An arginine, one of a neighbouring pair on a helix, stands out at this site on acetyl coenzyme A synthetase (ADP forming), alpha domain, from Peptoniphilus. The site also takes in a phenylalanine on another helix and a loop containing proline and glycine. A 64-residue minibinder meets this surface mainly through its second helix and the loops on either side.

Target sequence: MDALEMLKEKNWAVIGASIDKSKFSYKIPKILKEKGYKVYLINPKYDEIEGQKVYNNLEEVPGKIDAIDMIVNPKFAKGYLEEAKQLGIKNIFFQPGSFDKSLEKILEDNNFNVVNDCVYRRLNE

Starting binder sequence: MTELEKLLAVFERVGQPSRGVRTVEDALVWLEHFHELNPDLSPDDRKAVEDGIAAAEQWLKENQ

Co-folded model of the target and the binder:
């Protein structure tokens, strides 16, 4: 599965969303929404970003999630991957820098569909 | 070596996947993401990433 194939899914959770306009974790939810995707924002640091609700975790999201955009340091990713497994979410899109070797076992053991690419670059092509 | 080939070597150095990187602009964006998400890199790896960002920025300026 490549980036463009996964981006055919319409309902996304962005892990690590940020209020900081200079960060990709702000820019990516913005471009996804502009392109017509349904976007849920996940970051325990925030209750809202620019009037949009931010959830503490995936379980709290009140709608369908087809794919996860992972925008956190790899050391925080395992907990979200365990939640994704429990919720039956199989599509994981890793932004550059959010993946490393420590995640290989949980990804292999749970049959996730994994993409390592950049949403920002693919949607701005 | 092309500029893109030099930048791809940075990803190998830091053990990061680079499959989607097709252009110098892609490489810059990938390095910026990595730098942003990994504040605790070793000094040598941090310098390699920062030097890559600077090189990509300069190359794009010269080739625009």
């Amino acid at each position: 599965m490549d980036a463009l194939e996964m981006l055919k899914e319409k309902n996304w959770a962005v892990i690590g969303a940020s209020i900081d306009k200079s960060k990709f974790s702000y820019k990516i939810p913005k471009i996804l929404k502009e392109k017509g995707y349904k976007v849920y924002l996940i970051n325990p640091k925030y209750d809202e970003i620019e009037g949009q609700k931010v959830y503490n975790n995936l379980e709290e999201v009140p709608g369908k999630i087809d794919a996860i955009d992972m925008i956190v340091n790899p050391k925080f990713a395992k907990g979200y991957l365990e939640e994704a497994k429990q919720l039956g979410i199989k599509n994981i899109f890793f932004q550059p820098g959010s993946f490393d070797k420590s995640l290989e076992k949980i990804l292999e053991d749970n049959n996730f569909n994994v993409v390592n690419d950049c949403v920002y670059r693919r949607l701005n092509e | 070596m092309t500029e893109l080939e030099k930048l791809l070597a940075v990803f190998e150095r830091v053990g990061q996947p680079s499959r989607g990187v097709r252009t110098v602009e892609d490489a810059l964006v990938w390095l910026e993401h990595f730098h942003e998400l990994n504040p605790d890199l070793s000094p040598d790896d941090r310098k390699a990433v920062e030097d890559g960002i600077a090189a990509a920025e300069q190359w794009l300026k010269e080739n625009q």

All structures here are computer models, and all effects on binding are predicted from them rather than measured. Each mutant is made from, and compared with, the baseline, meaning the best binder design so far.

Q: Does changing glutamate 36 to aspartate improve, impair or maintain binding?

A: It is predicted to maintain binding, and the baseline stays. Glu36, on the binder's second helix, rests against the target's Lys23, which the shorter aspartate only grazes. A backbone hydrogen bond from binder Gly20 to target Arg122 also disappears, at no evident cost.

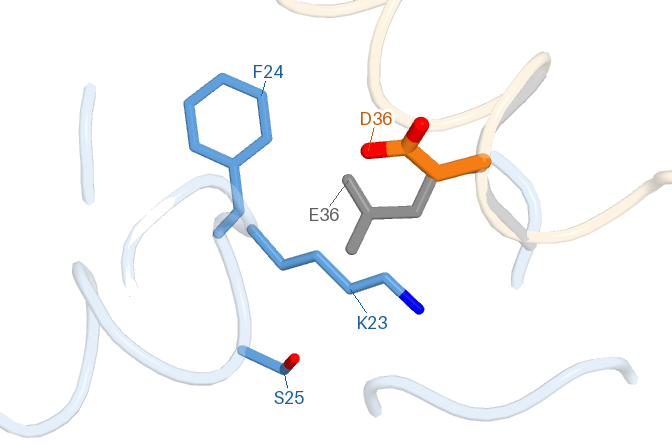
Glutamate 36 to aspartate, with the old side chain in gray, the new one in orange and the target's Lys23, Phe24 and Ser25 in blue. Dashes in these pictures mark polar contacts in a single prediction; the description keeps to bonds found in a majority of the models.

Q: If the baseline acquires aspartate 26 to glycine, which way does binding move?

A: Sharply downward, the prediction says. Asp26, on the second helix, forms salt bridges with the target's Arg121 and Arg122, whereas the glycine mutant cannot be placed reliably on the target. Losing the charge is a plausible cause, and glycine may also loosen the helix.

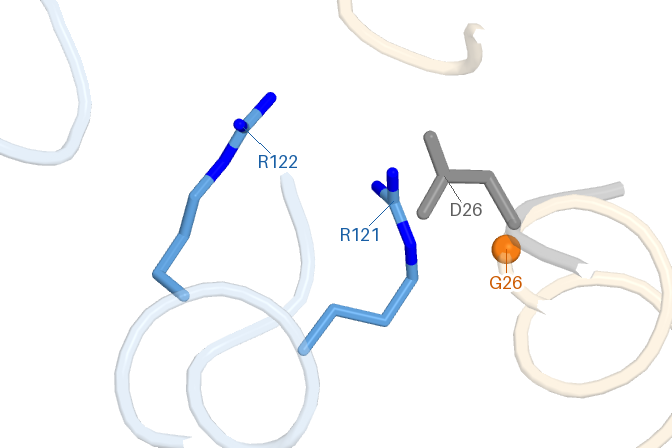
Aspartate 26 to glycine, beside the target's Arg121 and Arg122.

Q: True or false: the asparagine 38 to lysine mutant binds less tightly than the baseline.

A: False; it is predicted to bind more tightly and becomes the baseline. Asn38, in the loop after the second helix, hydrogen bonds to target Asn73 and the backbone of Gly97, while lysine simply lies against Gly97. Binder Phe34 gains contact with target Pro96, and binder Asp40 trades a salt bridge with target Lys75 for a hydrogen bond to Asn73. The benefit may come from this wider adjustment.

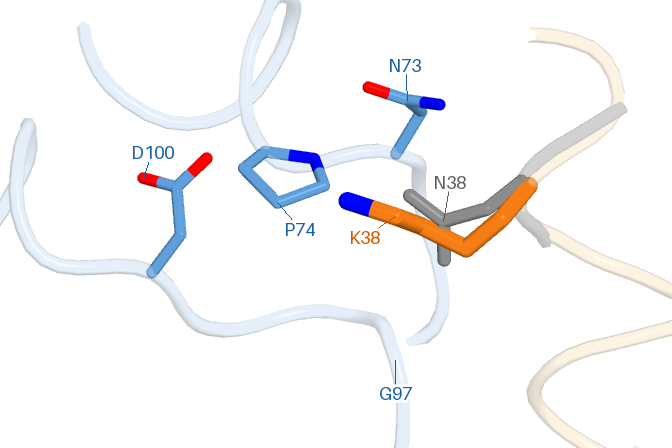
Asparagine 38 to lysine, with the target's Asn73, Pro74, Gly97 and Asp100.

Q: Would one expect aspartate 26 to glutamine, together with tryptophan 30 to glutamate, to weaken binding?

A: Yes, much weaker binding is expected. Gln26 touches target Arg121 but gives up the salt bridges to the arginine pair. Trp30, a helical turn along, covers the target's Pro96, Asp117, Cys118 and Arg121. Glutamate there forms a salt bridge with Arg121 but brings a negative charge close to Asp117. Either mutation could be responsible, or both.

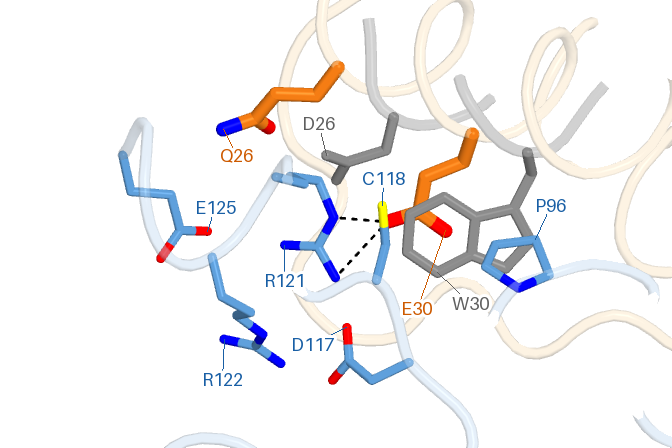
Aspartate 26 to glutamine and tryptophan 30 to glutamate, with the target's Pro96, Asp117, Arg121 and Arg122.

Q: True or false: histidine 33 to asparagine makes for a weaker binder.

A: True, it is predicted to become weaker. His33, on the second helix, sits among the target's Phe24, Gln95, Pro96 and Cys118, and asparagine keeps only Phe24 and Pro96. The binder's Phe34, Lys38 and Asp40 also lose their respective contacts with target Pro96, Gly97 and Asn73, which may account for the decline.

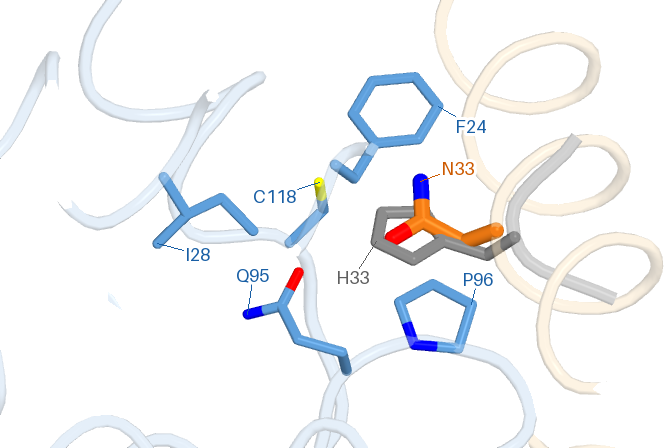
Histidine 33 to asparagine, among the target's Phe24, Gln95, Pro96 and Cys118.

Q: Is histidine 33 to serine likely to improve, impair or maintain binding?

A: Modelled binding is maintained, so histidine stays. Serine also lets go of target Gln95 and Cys118, but it hydrogen bonds to the backbone of Pro96, as does the backbone of binder Phe34. These bonds may offset the lost packing and a lost hydrogen bond between binder Asp40 and target Asn73.

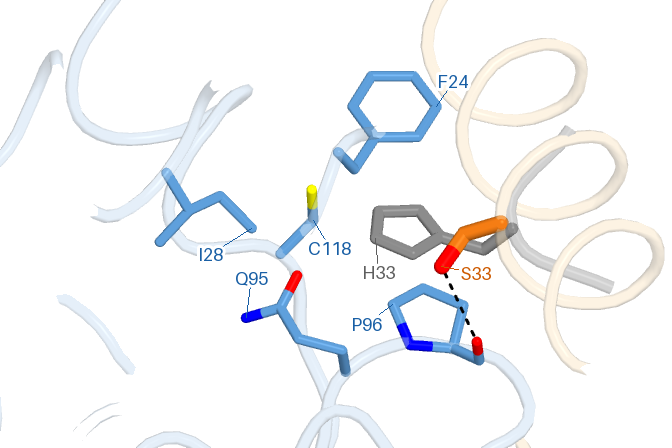
Histidine 33 to serine, among the target's Phe24, Gln95, Pro96 and Cys118.

Q: Suppose the baseline takes on aspartate 26 to glutamine and tryptophan 30 to phenylalanine. Where does binding go?

A: A long way down, by prediction. Phenylalanine preserves tryptophan's contacts with target Pro96, Asp117 and Cys118, though not Arg121, and Gln26 again lacks the salt bridges. An aromatic ring at position 30 is not enough to rescue this mutant, although the cost of each mutation cannot be separated.

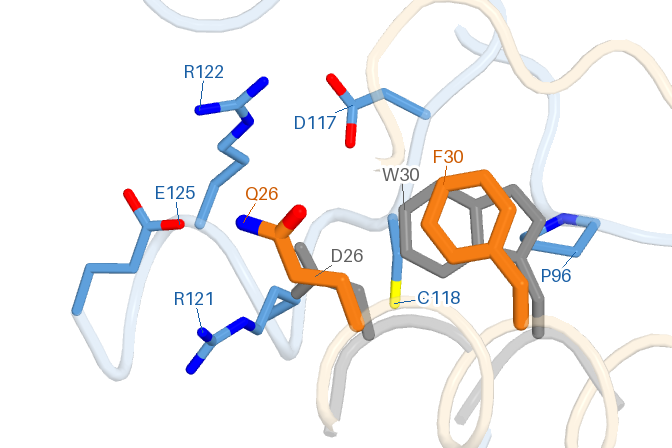
Aspartate 26 to glutamine and tryptophan 30 to phenylalanine, with the target's Pro96, Asp117, Arg121 and Arg122.

Q: True or false: a mutant with proline 17 to aspartate and glycine 20 to alanine holds the target less tightly.

A: False; its computed binding is tighter, and both mutations join the baseline. They lie in the loop before the second helix. Asp17 keeps proline's contact with target Asn116 but loses Phe99. Where Gly20 only skims the surface, Ala20 settles on target Asp117 and hydrogen bonds through its backbone to Arg122. This closer fit may explain the gain, but neither mutation is tested alone.

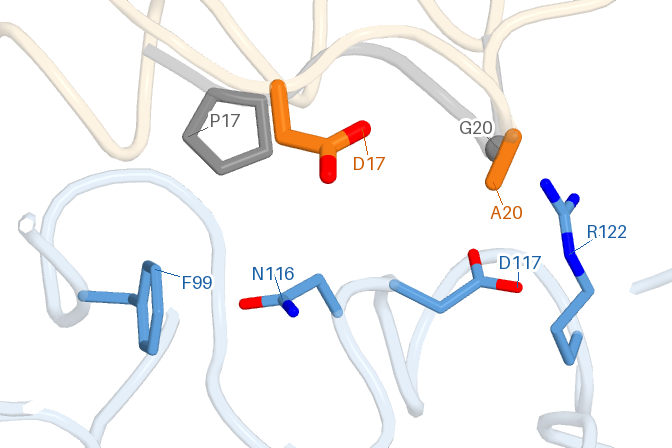
Proline 17 to aspartate and glycine 20 to alanine, with the target's Phe99, Asn116, Asp117 and Arg122.

Q: Would one anticipate poorer binding from the histidine 33 to isoleucine mutant?

A: No, better binding is predicted, and isoleucine is carried forward. It keeps the contacts with target Phe24 and Pro96, while giving up Cys118 and Gln95, including a hydrogen bond that histidine makes to Gln95 in this baseline. A branched hydrocarbon probably suits the nonpolar rings of Phe24 and Pro96 better than a polar side chain does.

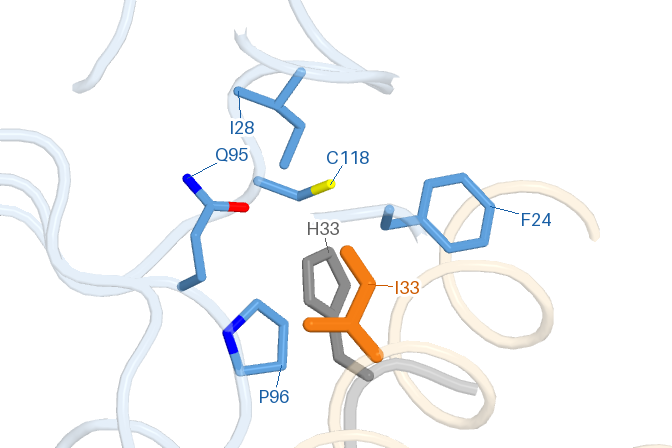
Histidine 33 to isoleucine, among the target's Phe24, Ile28, Gln95 and Pro96.

Q: True or false: glutamate 36 to glutamine weakens the binder's hold.

A: False; predicted binding barely shifts, and glutamate stays. Glu36 now touches target Lys23 and Phe24 and hydrogen bonds to Ser25 and the backbones of Phe24 and Ser25. Glutamine still touches Lys23 and bonds to the target backbone at Ser22 and Phe24, suggesting that the charge is dispensable.

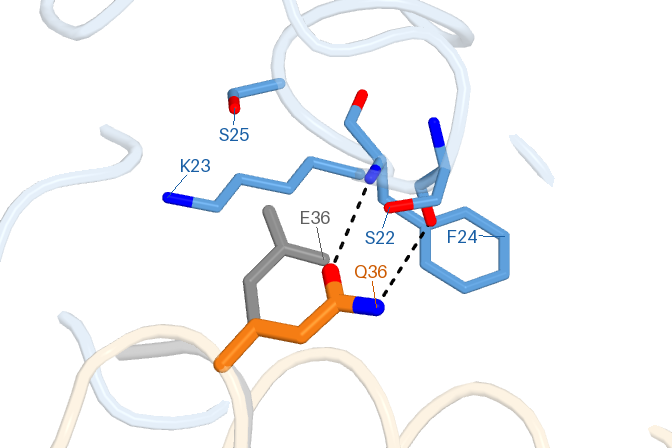
Glutamate 36 to glutamine, with the target's Ser22, Lys23, Phe24 and Ser25.

Q: Does glutamate 32 to isoleucine improve, impair or maintain binding?

A: It is expected to maintain it, leaving the baseline unchanged. Either side chain at this second-helix position leans on target Phe24, and the more hydrophobic one finds no new partner.

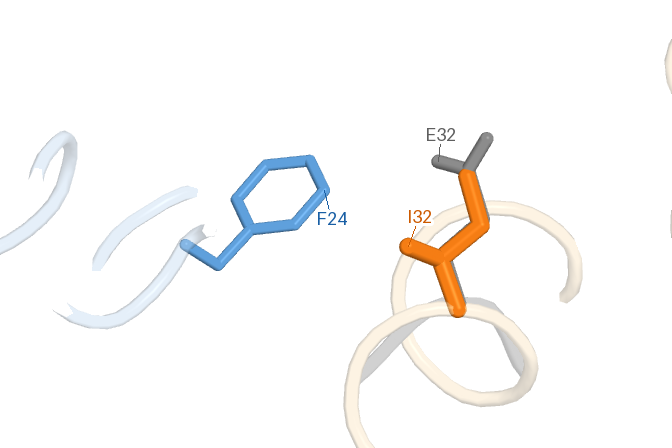
Glutamate 32 to isoleucine, beside the target's Phe24.

Q: If tryptophan 30 to valine and leucine 37 to tyrosine arrive together, which direction does binding take?

A: Steeply downward in the prediction. The small Val30 reaches target Pro96 but no longer Asp117 or Cys118. Leu37, at the end of the second helix, nestles against target Ile71, Val72, Gly97 and Ser98, with a backbone hydrogen bond to Asn73. Tyrosine keeps those neighbours but bonds to the Val72 backbone instead. Lost coverage at position 30 is a plausible cause, though tyrosine's bulk may contribute.

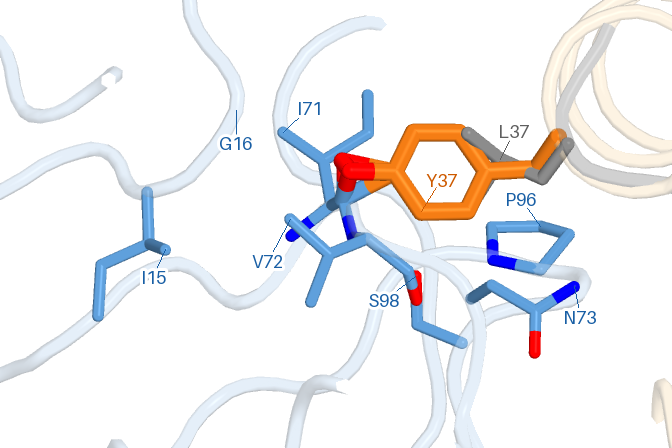
Leucine 37 to tyrosine, with the target's Ile71, Val72, Asn73 and Ser98.

Q: True or false: the glutamate 25 to leucine mutant binds less tightly than the baseline.

A: False; modelled binding is roughly equal, and the mutation is not kept. Glu25, early in the second helix, only brushes target Arg121 in this baseline. Leucine makes fuller contact with it, to no apparent advantage.

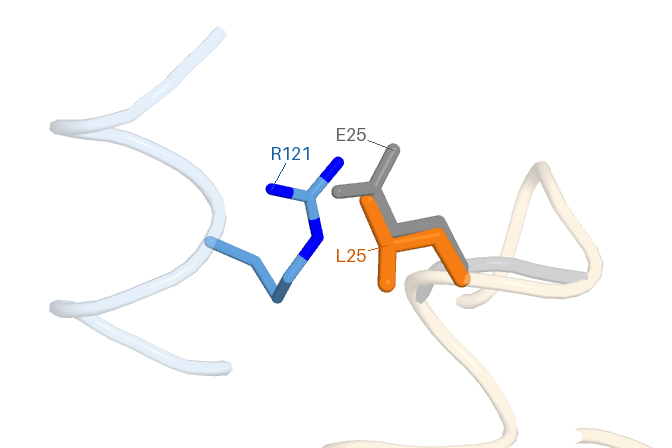
Glutamate 25 to leucine, beside the target's Arg121.

Q: Should one expect weaker binding with aspartate 26 to arginine plus leucine 37 to glycine?

A: Yes, far weaker binding is predicted. The mutant has no dependable placement on the target, so its contacts are unknown. Chemically, Arg26 would set a positive charge against the target's arginine pair, while Gly37 removes the side chain that meets target Ile71 and Val72. Both could do harm.

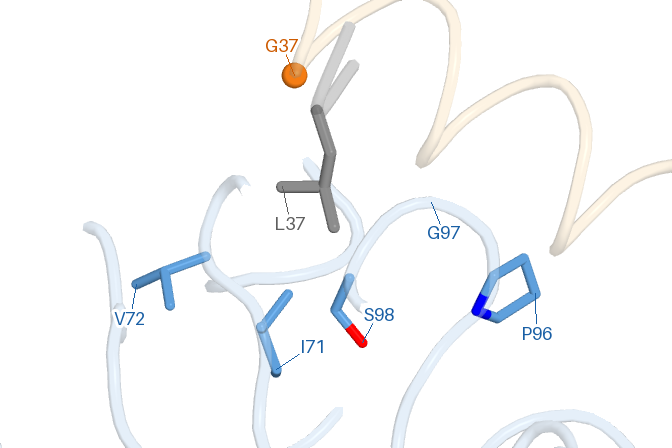
Leucine 37 to glycine, with the mutant overlaid on the baseline's pose near the target's Ile71, Val72, Gly97 and Ser98.

Q: True or false: valine 29 to arginine makes the binder weaker.

A: True, it is predicted to become much weaker. Val29, on the second helix, touches target Phe24 and Arg121. Arginine retains both and adds Tyr120, so lost contacts do not explain the drop. A long, positive side chain may be unwelcome so close to Arg121.

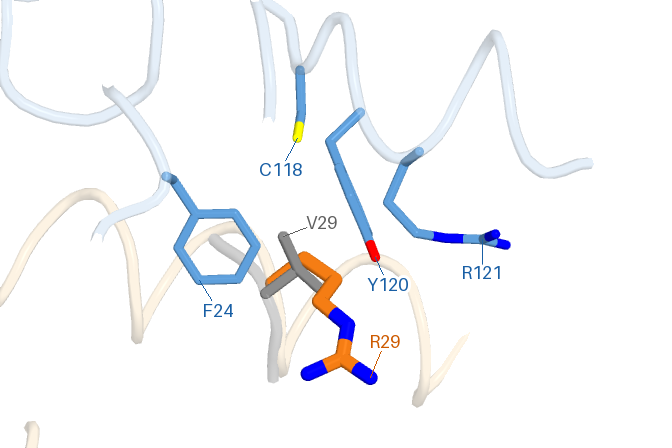
Valine 29 to arginine, with the target's Phe24, Tyr120 and Arg121.

Q: Do alanine 20 to histidine and lysine 38 to glutamine together improve, impair or maintain binding?

A: They are predicted to maintain it, and neither is adopted. His20 keeps alanine's contact with target Asp117 and its backbone bond to Arg122. Gln38 exchanges lysine's packing against target Pro74 and Gly97 for a hydrogen bond to the Gly97 backbone, and binder Asp40 regains its salt bridge with target Lys75. The mutations may each be neutral or may cancel out.

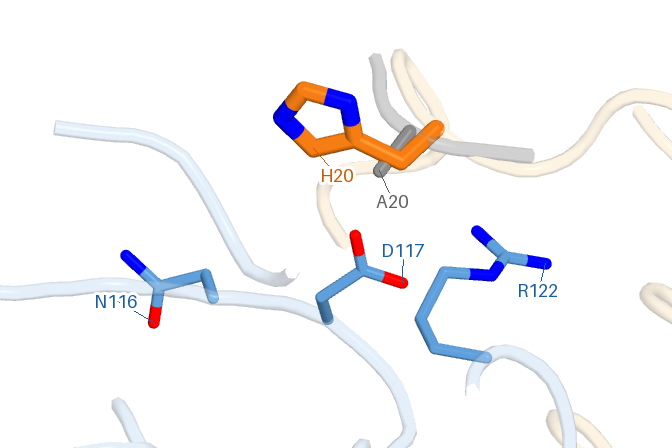
Alanine 20 to histidine, with the target's Asn116, Asp117 and Arg122.

Q: Were the baseline to acquire tryptophan 30 to lysine, how would binding move?

A: Far downward, as computed. Lysine still touches target Pro96 and Cys118 and forms a salt bridge with Asp117, but its charge lies near Arg122. The binder's Ala20 loses its hold on Asp117 and Arg122, and a hydrogen bond to target Gly97 passes from binder Gln16 to Glu3. A salt bridge seems a poor substitute for tryptophan's broad ring.

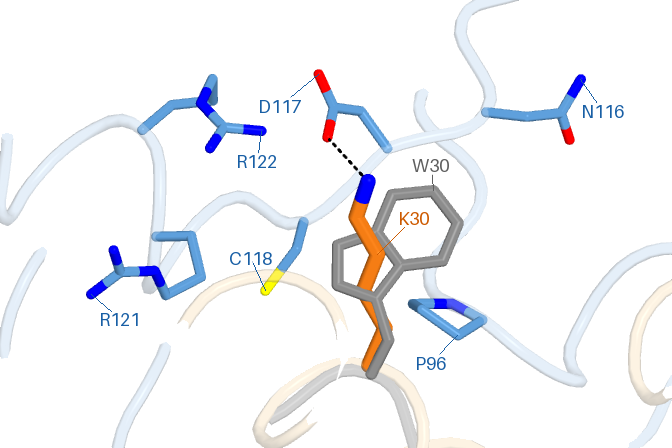
Tryptophan 30 to lysine, with the target's Pro96, Asp117, Cys118 and Arg122.

Q: True or false: the mutant with tryptophan 30 to histidine and isoleucine 33 to glutamine binds less tightly.

A: True, and by a wide predicted margin. His30 touches the same target residues as tryptophan, and Gln33 keeps Phe24 and Pro96 while adding a hydrogen bond to target Gln95. Binder Gln16 and Ala20 again lose contacts, although new polar ones form elsewhere. The loss of nonpolar surface across positions 30 and 33 may outweigh those additions.

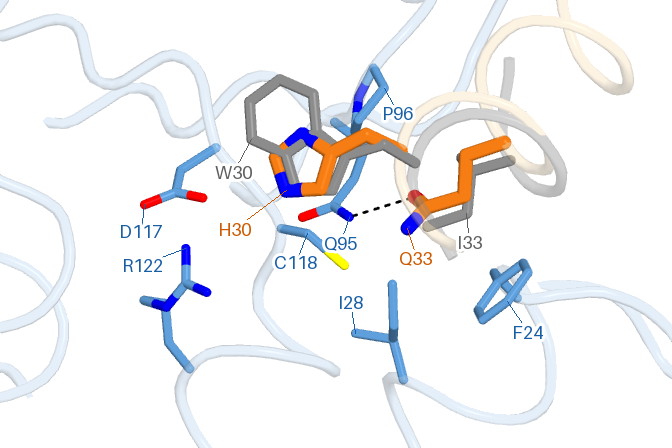
Tryptophan 30 to histidine and isoleucine 33 to glutamine, with the target's Phe24, Gln95, Pro96, Asp117 and Cys118.

Q: Would one anticipate weaker binding from alanine 20 to isoleucine with glutamate 25 to aspartate?

A: Yes, much weaker binding is predicted. Ile20 keeps alanine's contact with target Asp117 and its backbone bond to Arg122, and Asp25, like glutamate, hardly reaches target Arg121. The contacts do not explain this result.

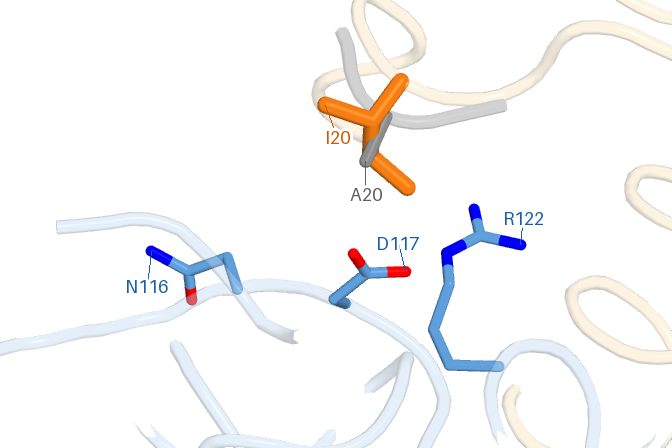
Alanine 20 to isoleucine, with the target's Asn116, Asp117 and Arg122.

The best design overall carries asparagine 38 to lysine, proline 17 to aspartate, glycine 20 to alanine and histidine 33 to isoleucine. It is predicted to bind far better than the starting design, and its interface is modelled with confidence.

Final binder sequence: MTELEKLLAVFERVGQDSRAVRTVEDALVWLEIFHELKPDLSPDDRKAVEDGIAAAEQWLKENQ

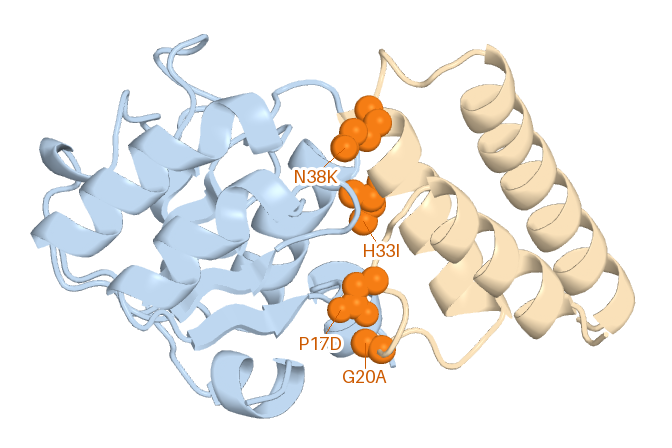
The whole final complex, with the target in pale blue, the binder in pale orange and the side chains that differ from the start as orange spheres.

The predictions favor a binder whose second helix presents an acid followed by a nonpolar face. Asp26 pairs with the target's Arg121 and Arg122, compact Val29 meets Phe24 and Arg121, and broad Trp30 covers Pro96, Asp117 and Cys118. Isoleucine is the best side chain tried at position 33, against target Phe24 and Pro96. Binder Leu37 extends this face to target Ile71 and Val72, though its contribution is never isolated.

In the binder's loops, the predictions favor lysine over asparagine at position 38, and Asp17 together with Ala20. Positions 25, 32 and 36 tolerate the single mutations tried but gain nothing from them. The changes to avoid are removing the acid at 26, placing arginine at 29, putting a smaller or charged side chain at 30, using asparagine at 33, and combining Ile20 with Asp25.